Student: The target is a Cu-Zn superoxide dismutase from Gammaproteobacteria: MKRTLLAAIPVVVLTACGQPDVVPHETGVETFTATIVATEGNRAEGVVNFRRSGDGIVVSATIEGLEPNNRHGFHIHQFGDCTAPDATSAGGHFNPTGERHGARHDDQRHLGDLGNLEANDQGVAVLEYIDDRLSMDGAHSILGRGIIVHAQADDYETQPTGDAGGRIGCGVIGVAERN
The starting design is a 73-residue minibinder: MKVESYIQSEDQEVYVFKKEGIMIIKKKDGKYALLRWEKVKNKYIVRYVPDSIVDSFEEALELAKKYLEEVKK
How does it sit?

Tutor: All structures and outcomes here are computed predictions, not laboratory measurements. The binder lays its strands across the target, with Val14, Met23 and Leu35 against the target's Leu143, Gly174 and Val172. At one edge, binder Asp11 hydrogen-bonds to target Gln78 and forms a salt bridge with Arg145. A binder loop carrying Tyr44 and Val46 reaches the target's Thr35, Ala176 and Val172. We compare each mutant with the parent, the best design so far.

Student: Is binding to the target preserved in the Y44W mutant?

Tutor: Preserved and improved, the prediction says, so this becomes the parent. Tyr44 rests on target Ala176. Tryptophan keeps the backbone hydrogen bond to target Thr35, and both packs against and hydrogen-bonds to Glu177. Its larger ring probably suits this loop, though the pose also shifts.

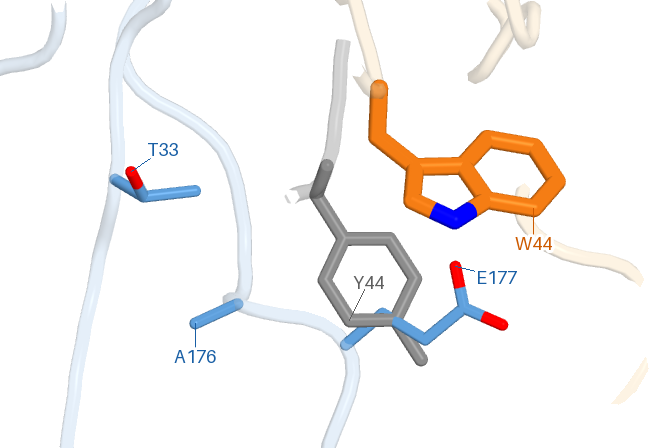
Y44W near target Thr33, Ala176 and Glu177, with the old side chain gray, the new one orange and target residues blue. Here and below, any dashes link polar atoms that lie close in one sampled model; the discussion ignores those that don't recur across predictions.

Student: Might you tell me whether Y6N, Y15W and M23V make a weaker binder?

Tutor: Yes, a far weaker one is predicted, with no reliable pose, so the parent stays. Its Tyr6, Tyr15 and Met23 lie against target Val23, Pro20 and Leu143, respectively. Shortening two of these may strip away nonpolar contact, but no single mutation can be blamed.

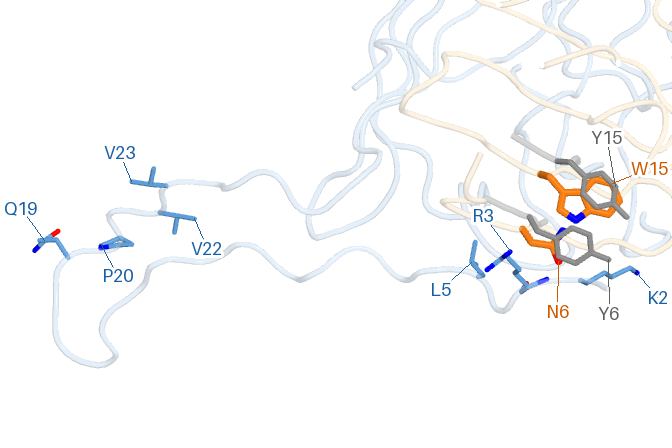
Y6N and Y15W near target Pro20, Val22 and Val23.

Student: Is binding preserved, improved or reduced following E4L, K18M and L35S?

Tutor: Greatly reduced in the model, which finds no convincing placement, and we discard them. Glu4 and Lys18 only graze the target, whereas Leu35 sits on its Val172. A small polar serine would cover that valine poorly, making it a plausible suspect.

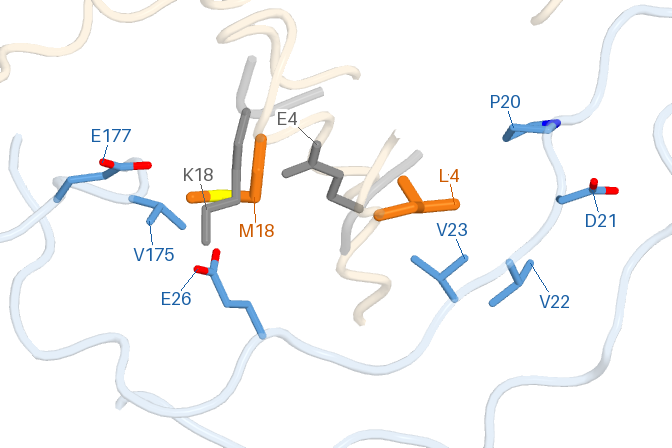
K18M and E4L near target Val23, Glu26 and Glu177.

Student: Do K18P and V46A weaken the interaction?

Tutor: Yes, the predicted interaction weakens sharply and the pose becomes uncertain, so neither is kept. Lys18 just brushes target Thr27 and Val29, while Val46 presses on Val172. Alanine may be too short to reach, and proline may distort its loop.

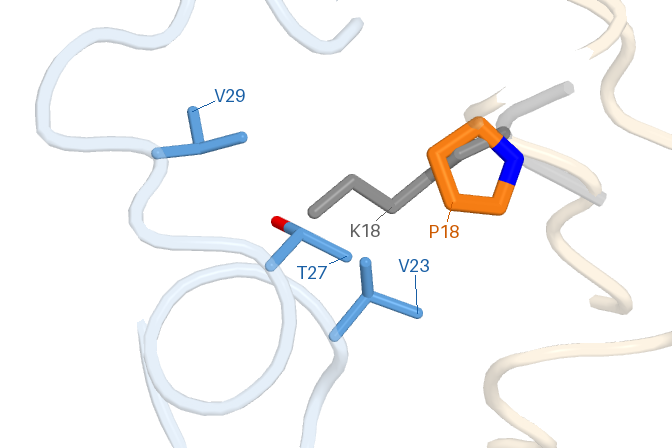
K18P near target Val23, Thr27 and Val29.

Student: Is binding preserved in the W37Q mutant?

Tutor: Yes, essentially preserved in the prediction, and the parent stands. Trp37 covers target Gly174 and Val175 and hydrogen-bonds to the latter's backbone. Glutamine only skims Val175 and Glu177, so the big ring seems dispensable despite its contacts.

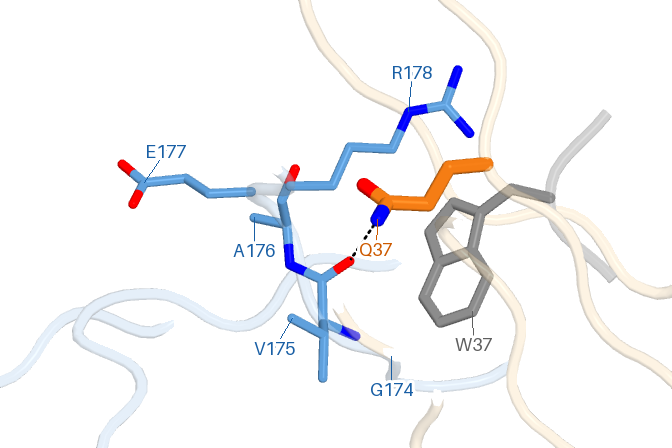
W37Q near target Gly174, Val175 and Glu177.

Student: I wonder whether L35F with R47F makes a weaker binder.

Tutor: Not weaker; it is predicted to be stronger, and becomes the parent. Phe35 takes over leucine's contact with target Val172, perhaps covering it better, while position 47 has no lasting contact either way. The pose also shifts, bringing binder Lys18 into a salt bridge with target Glu177 and drawing binder Val46 off Val172, so the credit is hard to assign.

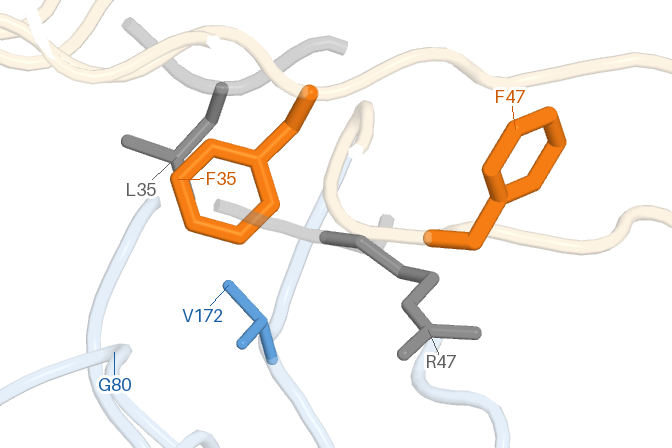
L35F and R47F with target Gly80 and Val172.

Student: Is binding preserved, improved or reduced following Y6L, D11I and F35Y?

Tutor: Much reduced, by prediction, with no dependable pose, so we keep the parent. Tyr6 hardly meets the target, but isoleucine cannot reproduce Asp11's bonds to target Gln78 and Arg145. Tyr35 would also bring a hydroxyl to the nonpolar contact with target Val172. Either could hurt.

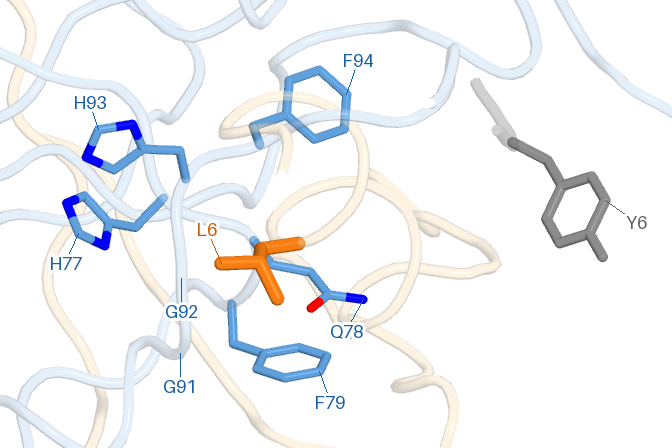
Y6L, with the mutant laid onto the parent's pose and target His77, Gln78 and Phe79 drawn.

Student: Do E4Q and Y15F weaken the interaction?

Tutor: No, the modelled interaction tightens, and both carry forward. Position 4 loses its hydrogen bond to target Asn179, and neither ring at 15 makes steady contact with the target. The contacts don't explain this gain.

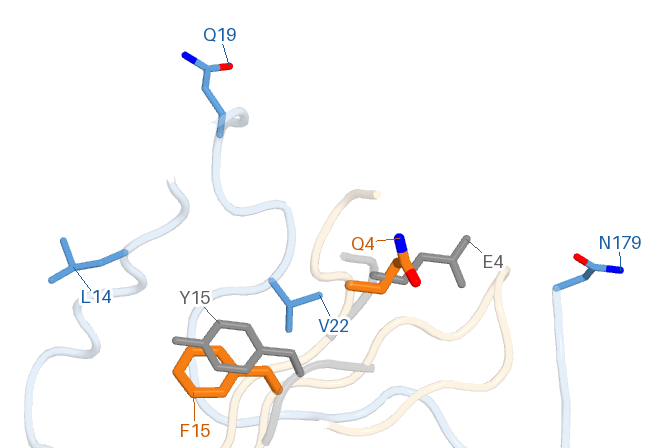
E4Q and Y15F near target Gln19, Val22 and Asn179.

Student: Is binding preserved in the mutant with S5G and I45K?

Tutor: Preserved and improved, as computed, giving a new parent. Glycine gives up Ser5's hydrogen bond to the backbone of target Thr27, and position 45 still only brushes target Thr35. The benefit may be indirect: binder Val16 and Met23 settle onto target Val175 and Gly174, and binder Arg36 no longer sits near the like-charged target Arg178.

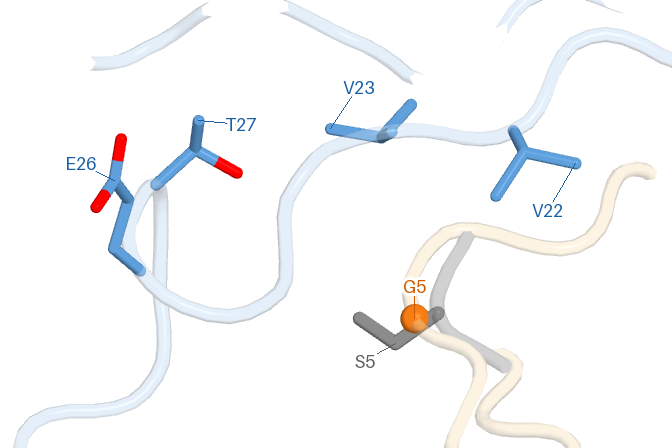
S5G near target Val23, Glu26 and Thr27.

Student: Could you tell me if K19R and V46H make this a weaker binder?

Tutor: Yes, much weaker in the prediction, so both are dropped. Position 19 stays at the fringe of target Arg178 and Asn179. His46 keeps valine's contacts with target Thr33, Gly174 and Thr35, even adding a hydrogen bond to the Val175 backbone. The contacts don't account for the loss, though a bulkier, polar ring may fit poorly here.

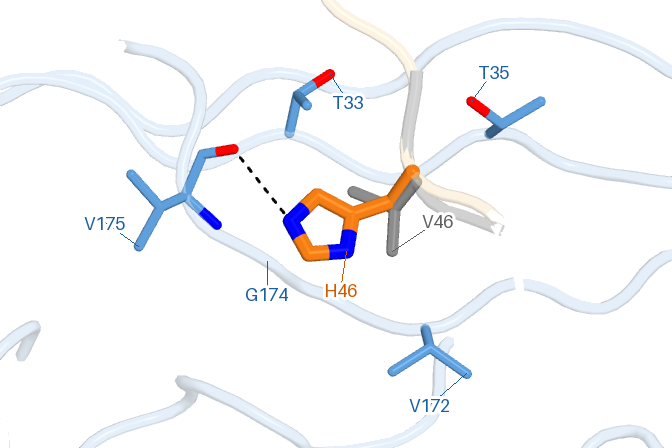
V46H among target Thr33, Thr35, Gly174 and Val175.

Student: Is binding preserved, improved or reduced following G21Y and W37V?

Tutor: Predicted binding is reduced, and the parent remains. Trp37 lies on target Val175 and Glu177 and hydrogen-bonds to the Glu177 backbone, whereas valine scarcely reaches Val175. Tyr21, like the glycine, makes little contact, and binder Lys18 loses its salt bridge. Since glutamine is tolerated at 37, lost bulk alone is an unlikely explanation.

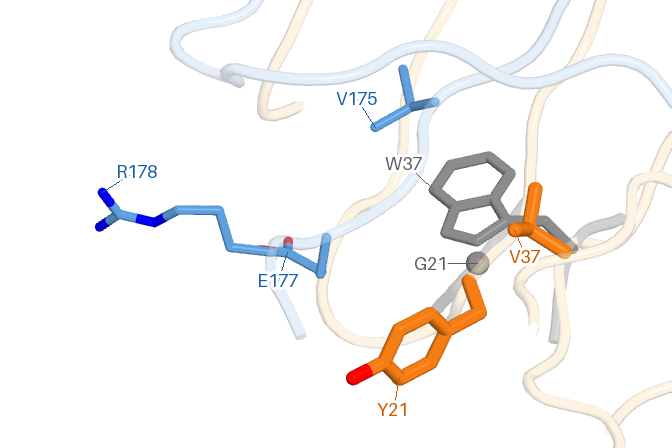
W37V and G21Y near target Val175, Glu177 and Arg178.

Student: Do Q4K, D11G, K18P and W44K weaken the interaction?

Tutor: Yes, they weaken it in the model, and none is kept. Position 4 remains out of contact, but the pose shifts and three likely anchors go: Asp11's bonds to target Gln78 and Arg145, Lys18's salt bridge to target Glu177, and Trp44's packing along target Ala176 to Arg178. Their separate costs are unknown.

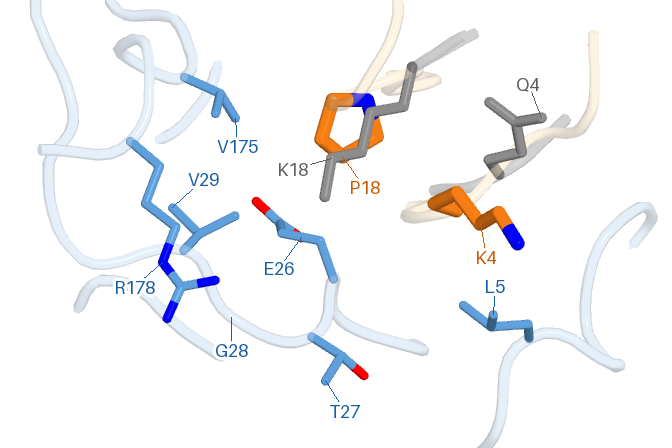
K18P and Q4K near target Thr27, Gly28 and Val175.

Student: Is binding preserved in the mutant with Q8R, W37Q and E38P?

Tutor: Preserved and improved, the model says, so it becomes the parent. Arg8 gains a hydrogen bond from its backbone to target His25. Gln37 trades tryptophan's packing for hydrogen bonds with target Val175 and Arg178, and Pro38 lightly touches Arg178. W37Q alone is neutral in an earlier parent, so the gain may depend on its companions or the changed setting.

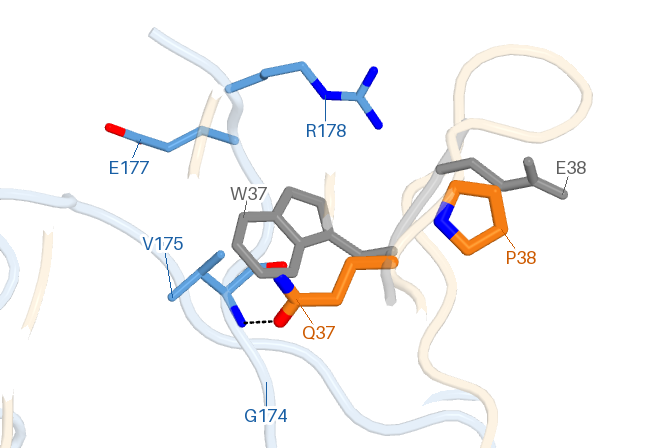
W37Q and E38P near target Val175, Glu177 and Arg178.

Student: I wonder if R8V, E20H, K27G and F47Y make a weaker binder.

Tutor: Yes, a weaker one is predicted, so the parent holds. Val8 lacks the bond to target His25, positions 20 and 27 lose faint contacts with target Arg178 and Asp81, and Tyr47 rests on target Thr35 as phenylalanine does. Binder Lys28 also leaves target Phe79. Several small losses may add up.

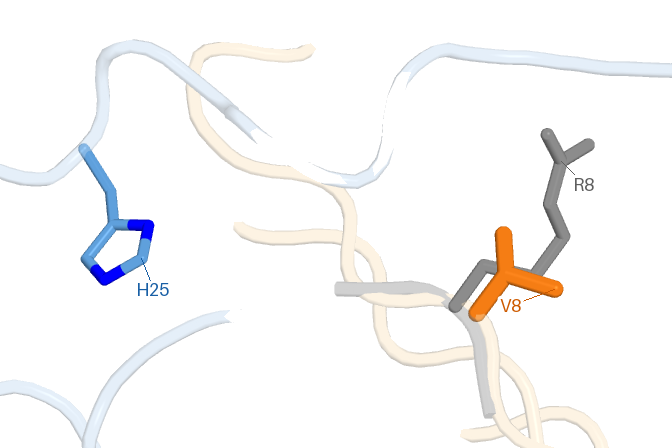
R8V beside target His25.

Student: Is binding preserved, improved or reduced following K28P?

Tutor: Preserved, as predicted, with no change of parent. Proline lies against target Phe79 just as lysine does, suggesting that this contact needs a hydrocarbon surface more than a charge.

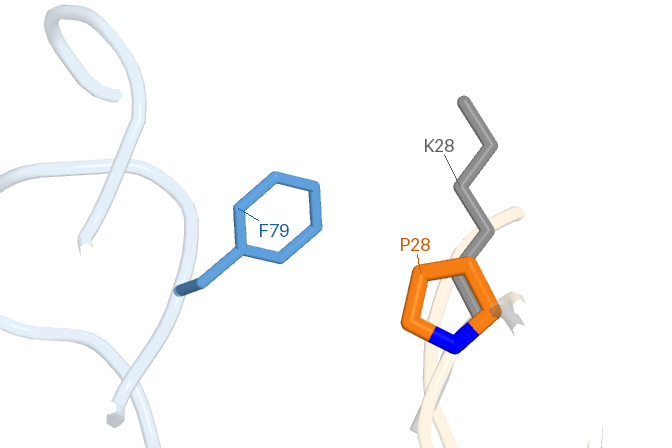
K28P beside target Phe79.

Student: Do G5V, A33S, R36H and K43E weaken the interaction?

Tutor: No, the computed interaction tightens, and all four carry forward. Val5 brushes target His25, Val29 and Leu143, where glycine brushes Glu26 and Thr27. The other three make no steady contact before or after. Binder Lys18 regains its salt bridge with target Glu177 and packs against Arg178, which may help, but no mutation is isolated.

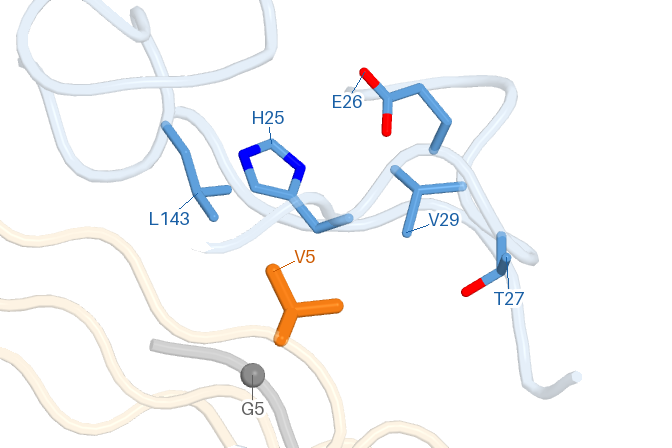
G5V near target His25, Val29 and Leu143.

Student: Is binding preserved in the K19D mutant?

Tutor: Yes, predicted binding is essentially preserved, and the parent stays. Both lysine and aspartate only skirt target Arg178, which may be why reversing the charge matters so little.

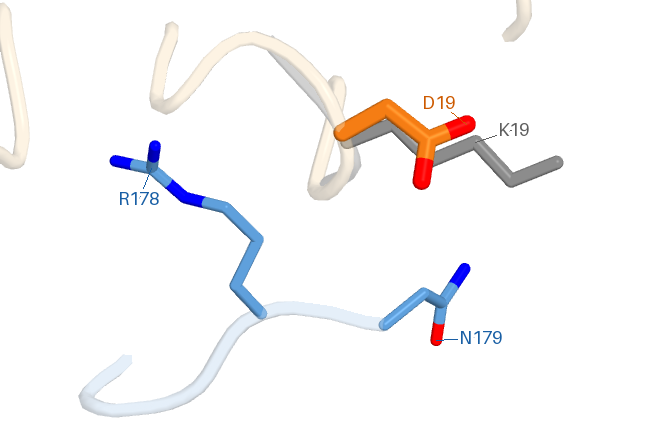
K19D near target Arg178 and Asn179.

Student: Which design is best overall?

Tutor: The parent formed by G5V, A33S, R36H and K43E. It has a confidently modelled interface and is predicted to bind far better than the start.
Its sequence is: MKVQVYIRSEDQEVFVFKKEGIMIIKKKDGKYSLFHQPKVKNEWKVFYVPDSIVDSFEEALELAKKYLEEVKK

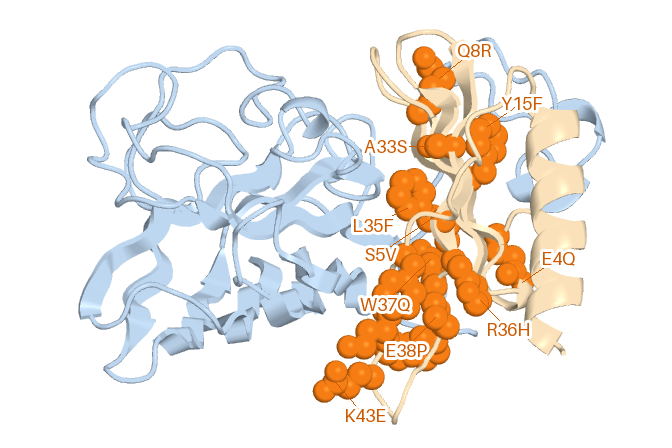
The final complex, with the target pale blue, the binder pale orange and side chains that differ from the start as orange spheres.

Student: What does this target want from a binder?

Tutor: The predictions favor a nonpolar center: binder Val14 on target Leu143, Val16 on Val175, Met23 and Ile25 over Gly144, Phe35 on Val172, and compact Val46 against Thr33, Val172 and Gly174. Around it they favor matched polar partners: binder Ser9 and Asp11 at target Arg145, Gln12 at the Leu143 backbone, Lys18 at Glu177, and Arg8, which finally pairs with target Asp21. Binder position 44 suits a broad tryptophan along the target's Ala176 to Arg178 loop, while 37 accepts tryptophan or glutamine, both able to hydrogen-bond. Positions 19 and 28 tolerate the changes tried.

The predictions argue against removing binder Asp11 or Lys18, shrinking Met23, putting a hydroxyl at 35, or placing alanine or histidine at 46. Those warnings all come from combined mutations, so each remains an inference.